User: Which surface of Elongin-B does this antibody Fv cover?

Target sequence: DVYLMIRRHKMTIFTEAKETTTVHELKKVVEGILKRPPEEQRLYKDDQLLDDDDRTLLDCGLSSQNCRPHIPATVGLALFRPGSGSFEPLRIDPFSSTPELPDVVKSQDSGSSSSEQALR

Starting design: VH: QVQLVQSGAEVKKPGSSVKVSCKASGGTFSSFFISWVRQAPGQGLEYLGWIDGLSGSSKYNEKFKGRVTITADKSTSTAYMELSSLRSEDTAVYYCARDDGSPYLAEPLAYWGQGTMVTVSS VL: DVVMTQSPLSLPVTLGQPASISCRSSQSLVDDEGLEFLYWFQQRPGQSPRRLIYKASNRDSGVPDRFSGSGSGTDFTLKISRVEAEDVGVYYCMQGLHAPITFGQGTKLEIK

A model of the two together, with the target as the first chain:
Amino acid sequence: DVYLMIRRHKMTIFTEAKETTTVHELKKVVEGILKRPPEEQRLYKDDQLLDDDDRTLLDCGLSSQNCRPHIPATVGLALFRPGSGSFEPLRIDPFSSTPELPDVVKSQDSGSSSSEQALR
Amino acid sequence: QVQLVQSGAEVKKPGSSVKVSCKASGGTFSSFFISWVRQAPGQGLEYLGWIDGLSGSSKYNEKFKGRVTITADKSTSTAYMELSSLRSEDTAVYYCARDDGSPYLAEPLAYWGQGTMVTVSS
Amino acid sequence: DVVMTQSPLSLPVTLGQPASISCRSSQSLVDDEGLEFLYWFQQRPGQSPRRLIYKASNRDSGVPDRFSGSGSGTDFTLKISRVEAEDVGVYYCMQGLHAPITFGQGTKLEIK
């Protein structure tokens, strides 16, 4: 299994995939959450655009060895801007020095894991 | 270095079509959009539409009412703009332009082609 | 379509003096994150346009620091602190928030 953080600005999507998952299939996961179709998405490994939707995550250098549950790999996301006919620049905001979720989950925890602490 | 090289000038009759090419170099074609802008003699700039070098999706300024078609050939890093049902008021210089195309700077119309003069006369 | 209105349309300037060009949009150019989608272009005689300023105030690489952009909402200004002979040409503002992209009419800067 491959464990990923898909990150844009202050947003983080944690997802689990396979080494055989394609870039297009990863965009479909994002579509299910953000309601933005794959053609309005650009995914990046570091600063490298993943420009072939048919490539697998393994082909893109995202393997089970480097995308672990406790150290998931980061995939950057940029969204299309219809008004300017271009994509926004890639920008991933650093995590705060405190977790983004502490007060939201503290009183409603019934022993279930909710979210991981956001990583930089 | 970024360069957009356009096809040569054309003289066309009213009612015909013109197809202008724009070959991009100096970067990865799939990382930027190509836009088309025209300028009639002595006039300002008018936006025609764009194409995404990655997905091939395009969109047009509705003013042209389906007369404009923008396409691309990724294998040759070339975008095309075709304008049909030509009229004398379509006489203009046609420019292609692209965005910055970097992950961290992606603003429109950063680099421009040299322009292609299209003259529509009987 | 968003209408972009420039003033003046003709701007004769003495060498070494400042110049100021105004651009007004018919709709706000501010998005929900506070970014302003206003751009300035220069077109020298016989040349293609060149982008000078992106997002209202950001100077493109290679643009001299005598050029500056300012403004917010619907009112924007391009300033040249000291006009040089090479600054002759037509200047266009453009908005990139509301499809389709639209340009101002242009301001012709001349040395008098």

Advisor: It covers the target stretch from F80 to R91 and a neighbouring patch that includes R42, Y44, D47 and D51, a mix of hydrophobic side chains, charges and exposed backbone. The heavy chain spans both areas, while the light chain meets target H9, R81, S84 and R91. Numbering runs sequentially along each chain and follows no antibody scheme. All structures and binding effects here are computed, not measured.

User: Taking the best design so far as the reference, how would you categorise heavy-chain A110I: affinity-enhancing, affinity-reducing or affinity-neutral?

Advisor: Affinity-reducing, by prediction. Neither alanine nor isoleucine at this CDR-H3 position keeps a lasting contact with the target, but nearby heavy-chain P108 stops resting against target S84. The larger, branched side chain may shift the loop and so act indirectly. The starting design stays the reference.

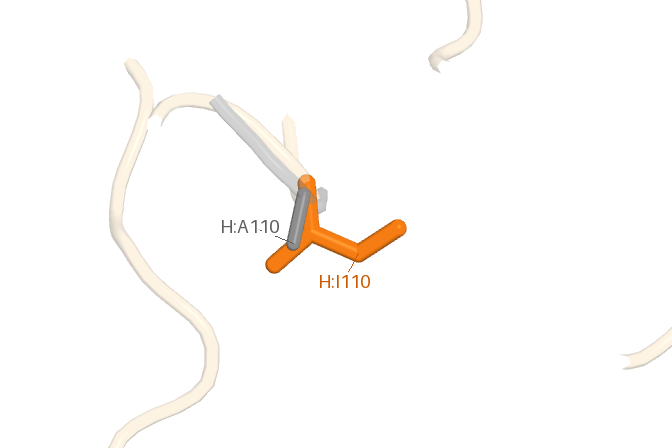
Heavy-chain A110I, with the old side chain gray and the new one orange; target residues, blue in close-ups, are too distant to appear here. In every panel, a dashed line is a polar contact in that particular model; the text follows the consensus of the predictions, so the two can differ.

User: How does the heavy-chain D52Q variant stack up against the reference on binding?

Advisor: Far behind it in the predictions. The CDR-H2 aspartate forms a salt bridge with target R42, which neutral glutamine cannot do. Losing that charge pair is a plausible cause, though the variant cannot be placed reliably on the target, so its contacts are unknown. The aspartate stays.

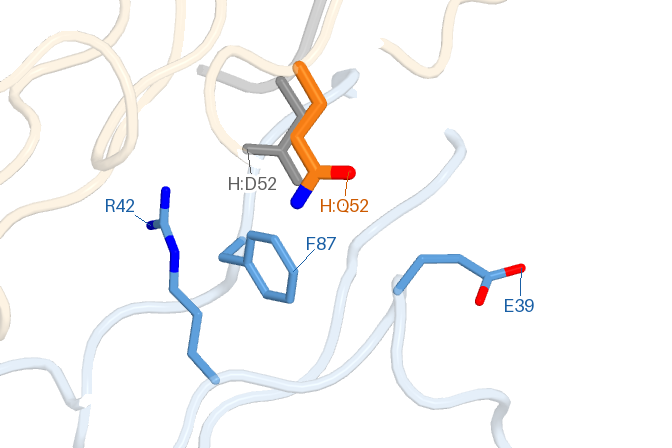
Heavy-chain D52Q with target E39, R42 and F87.

User: Would you expect heavy-chain Y104G to loosen the binder's hold?

Advisor: Yes, the predicted hold loosens greatly. This CDR-H3 tyrosine lies against target D47 and L90, and the glycine variant yields no trustworthy bound arrangement. Glycine removes the ring and frees the backbone, so it probably costs both packing surface and loop order. The tyrosine is kept.

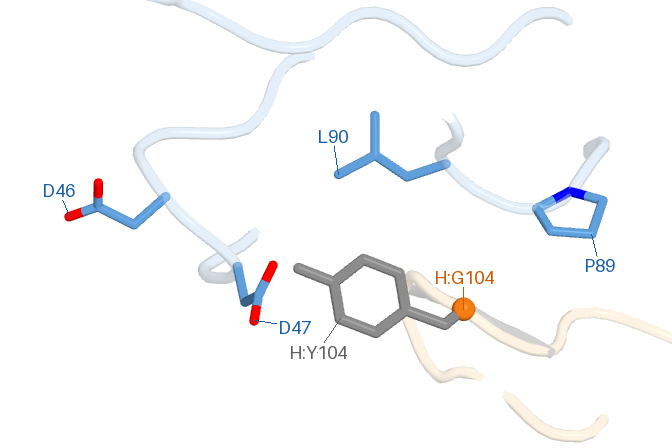
Heavy-chain Y104G with target D46, D47, P89 and L90.

User: Does heavy-chain F33V cost us anything in binding?

Advisor: No, it brings a large predicted gain. The CDR-H1 phenylalanine touches target F80, G85, S86 and F87. Valine reaches only target F87, and heavy-chain D52 now settles against that residue too. My inference is that the aromatic ring is too bulky here and keeps its neighbours from seating well. This variant becomes the reference.

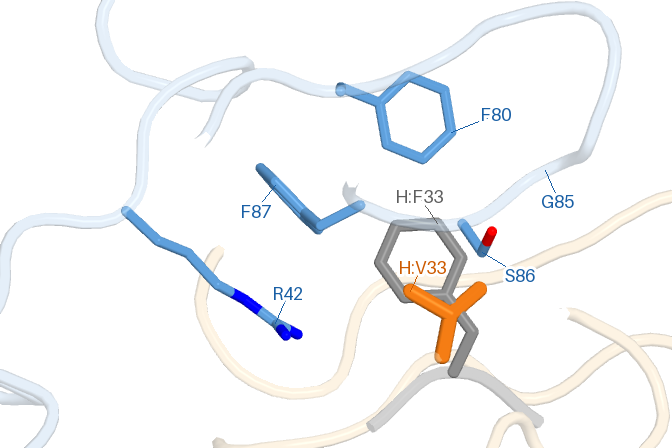
Heavy-chain F33V with target R42, F80, G85, S86 and F87.

User: Is heavy-chain P108T affinity-enhancing, affinity-reducing or affinity-neutral?

Advisor: About affinity-neutral, as computed. The CDR-H3 proline sits against target S84. Threonine keeps that contact and adds a hydrogen bond to the same residue's backbone. Polar groups give up bonds to water when they pair, which may be why the new bond brings no clear benefit. The reference keeps proline.

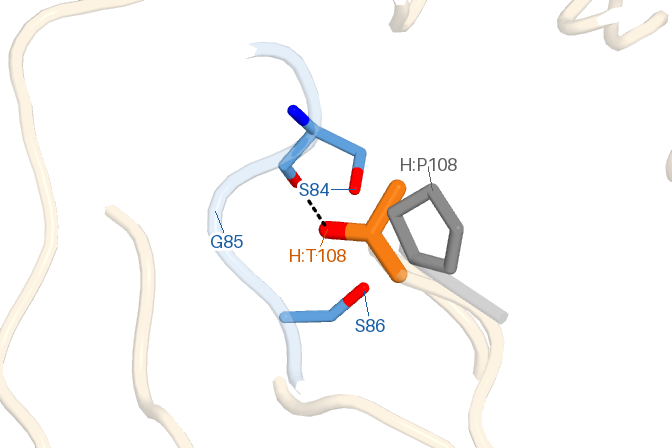
Heavy-chain P108T with target S84, G85 and S86.

User: How does light-chain I101H compare with the reference?

Advisor: Its predicted binding falls far behind. The CDR-L3 isoleucine leans on target S84, as does histidine, which also hydrogen-bonds to that serine's backbone. Light-chain A99 gains a backbone bond with target G83 as well.

However, the backbone bond between light-chain G96 and target S84 disappears, heavy-chain P108 leaves that serine, and heavy-chain V33 leaves target F87. The ring seems to alter how this target segment sits between the two chains. Isoleucine stays.

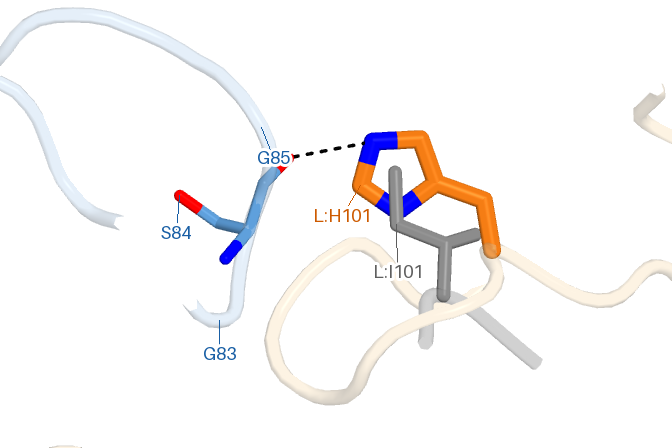
Light-chain I101H with target G83, S84 and G85.

User: Would you expect heavy-chain L54E to loosen the hold on the target?

Advisor: Yes, the modelled hold loosens. The CDR-H2 leucine rests against target D51. Glutamate keeps that contact and forms a salt bridge with target K27, but it also brings its negative charge close to target D53. Repulsion in this acidic patch, together with the cost of shedding water, probably outweighs the bridge. The swap is dropped.

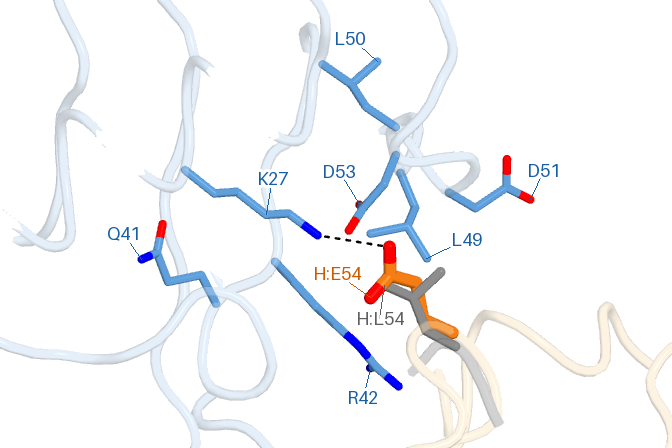
Heavy-chain L54E with nearby target residues, including K27, D51 and D53.

User: Does light-chain G96L cost any binding?

Advisor: Yes, binding is predicted to drop. This CDR-L3 glycine uses its backbone to hydrogen-bond with target S84, and leucine replaces that bonding with simple packing. Heavy-chain P108 moves from target S84 to S86, light-chain A99 meets target G83, and heavy-chain V33 loses target F87. A side chain here likely blocks the close backbone approach, so glycine remains.

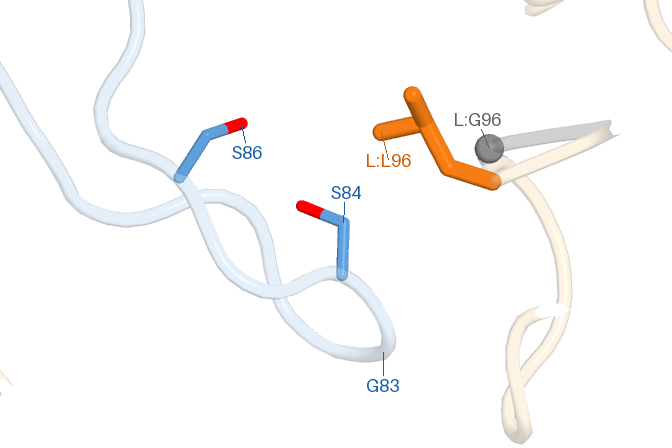
Light-chain G96L with target G83, S84 and S86.

User: Which category fits heavy-chain A106N: affinity-enhancing, affinity-reducing or affinity-neutral?

Advisor: Affinity-enhancing, the predictions say. Alanine at this CDR-H3 position touches target P89, whereas asparagine hydrogen-bonds to the backbone of target F87. Around it, heavy-chain D99 gains a hydrogen bond to target S86, and heavy-chain P108 gains packing against the same serine. The amide appears to draw the loop onto this strand. The swap joins heavy-chain F33V in the new reference.

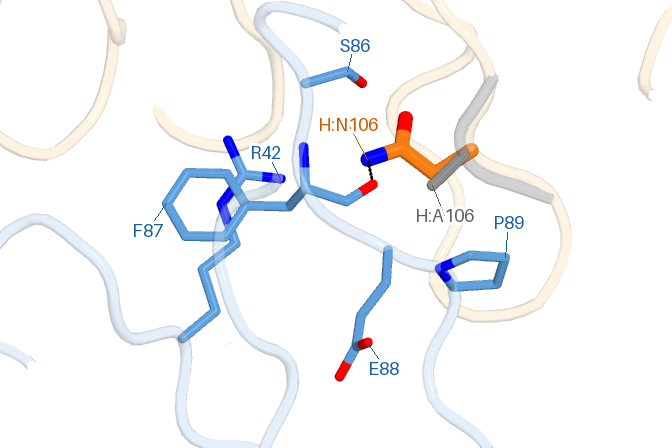
Heavy-chain A106N with target R42, S86, F87, E88 and P89.

User: Where does the heavy-chain S31L variant stand against that reference?

Advisor: Behind it on computed binding. The backbone of this CDR-H1 residue bonds to target R42 with either side chain, and leucine adds contact with target L49. Yet heavy-chain S30 loses its hydrogen bond to target D51, heavy-chain V33 parts from target F87, and heavy-chain S57 from target E39. Making room for leucine may displace the surrounding loops. Serine is retained.

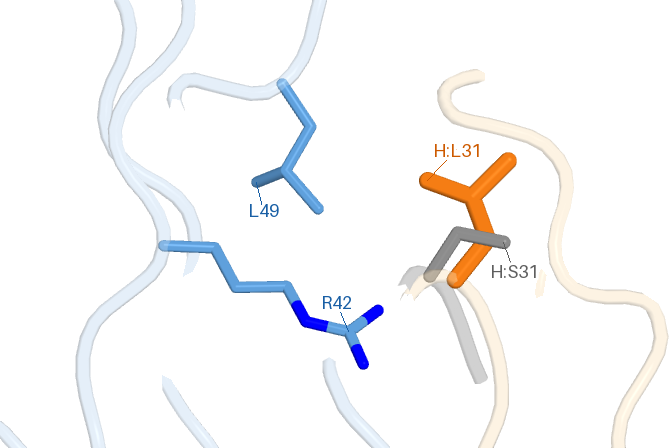
Heavy-chain S31L with target R42 and L49.

User: Should heavy-chain L105D loosen the binder's grip?

Advisor: No, the expected grip is essentially unchanged. Leucine and aspartate both only graze target P89, which suggests that this CDR-H3 side chain contributes little. Heavy-chain N106 picks up a hydrogen bond to target S86, without evident benefit. The reference keeps leucine.

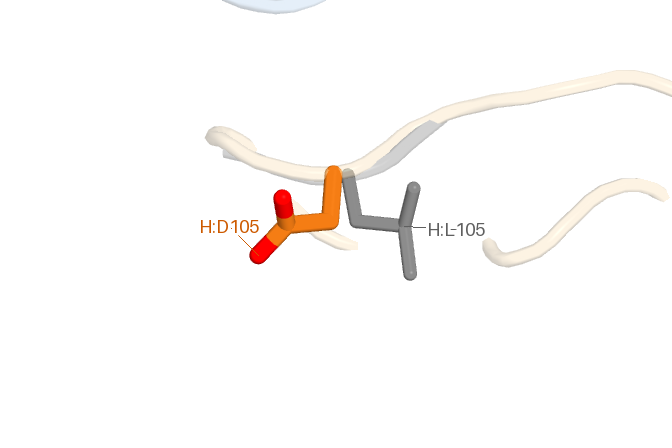
Heavy-chain L105D, with no target residue near enough to be drawn.

User: Is there a binding cost to heavy-chain V33Y?

Advisor: Yes, a large predicted one. Where valine touches only target F87, tyrosine spreads over target F80, G85, S86 and F87, as the original phenylalanine does. Heavy-chain D99 gains packing against target S86, but heavy-chain D52 loses its salt bridge with target R42, and heavy-chain S55 and S57 come away from target E39. The bulky ring plausibly pushes CDR-H2 off its partners. Valine stays.

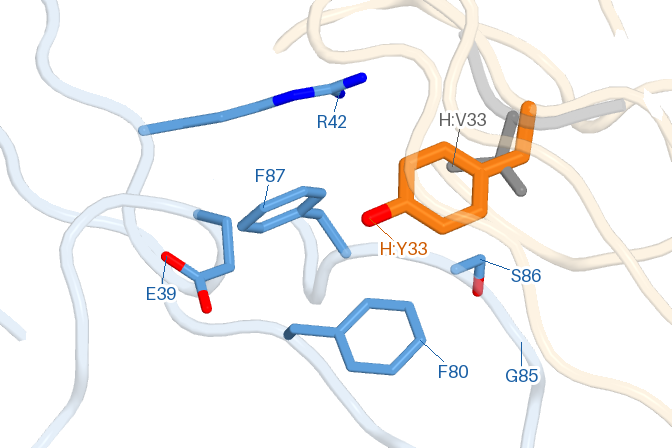
Heavy-chain V33Y with target E39, R42, F80, G85, S86 and F87.

User: Would you class light-chain L97I as affinity-enhancing, affinity-reducing or affinity-neutral?

Advisor: Roughly affinity-neutral, as modelled. Either side chain at this CDR-L3 position merely brushes target G83, so moving the branch point probably changes little at the interface. The swap is not carried forward.

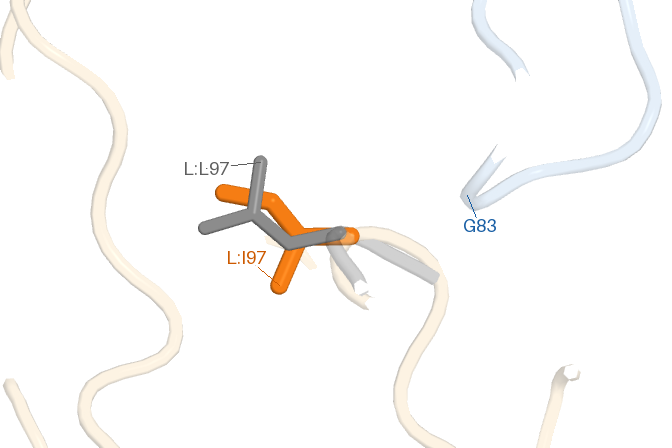
Light-chain L97I with target G83.

User: How does heavy-chain V33I stack up against the reference?

Advisor: Roughly level in predicted binding, so the reference keeps valine. Isoleucine extends the contact from target F87 to F80, G85 and S86 as well. Phenylalanine and tyrosine reach those same residues and fare much worse, so touching them is unlikely to be the problem. Shape is the better inference: a compact, beta-branched side chain fits where a rigid aromatic ring crowds.

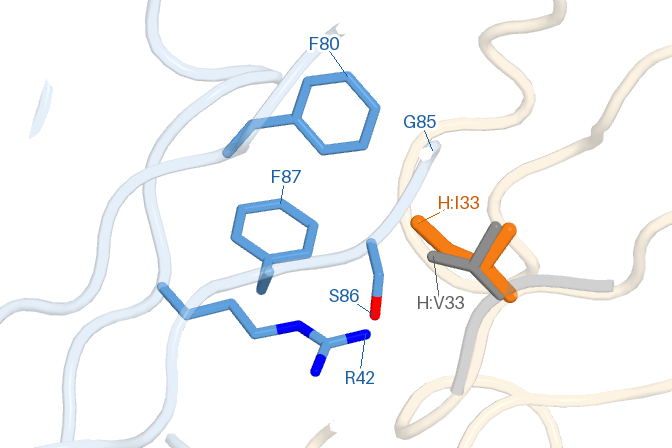
Heavy-chain V33I with target R42, F80, G85, S86 and F87.

User: Which design comes out best overall?

Advisor: The one with heavy-chain F33V+A106N. Its predicted binding is far better than the starting design's, and its interface is modelled with confidence.

Final design: VH: QVQLVQSGAEVKKPGSSVKVSCKASGGTFSSFVISWVRQAPGQGLEYLGWIDGLSGSSKYNEKFKGRVTITADKSTSTAYMELSSLRSEDTAVYYCARDDGSPYLNEPLAYWGQGTMVTVSS VL: DVVMTQSPLSLPVTLGQPASISCRSSQSLVDDEGLEFLYWFQQRPGQSPRRLIYKASNRDSGVPDRFSGSGSGTDFTLKISRVEAEDVGVYYCMQGLHAPITFGQGTKLEIK

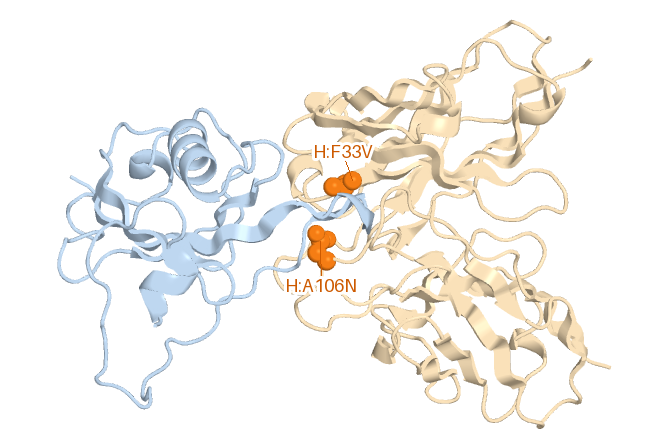
The whole final complex, with the target pale blue, the binder pale orange and the side chains changed by heavy-chain F33V+A106N as orange spheres.

User: What does this target want from a binder?

Advisor: The predictions favor a negative charge at heavy-chain 52 facing target R42, and tyrosine's broad ring at heavy-chain 104 against target D47 and L90. Both appear to carry the interface, though each is probed by a single swap whose structure is uncertain. Near target F87, they favor valine or isoleucine at heavy-chain 33, and asparagine at heavy-chain 106 to bond with the target backbone. Around target S84, they favor glycine at light-chain 96 and aliphatic isoleucine at light-chain 101. Heavy-chain 105 and 108 and light-chain 97 tolerate the swaps tried.

They disfavor aromatic rings at heavy-chain 33, histidine at light-chain 101, an acid at heavy-chain 54 beside target D53, and added bulk at heavy-chain 31, heavy-chain 110 or light-chain 96. On this surface, a new contact is not expected to help if it displaces those already made with target R42, S84 and F87.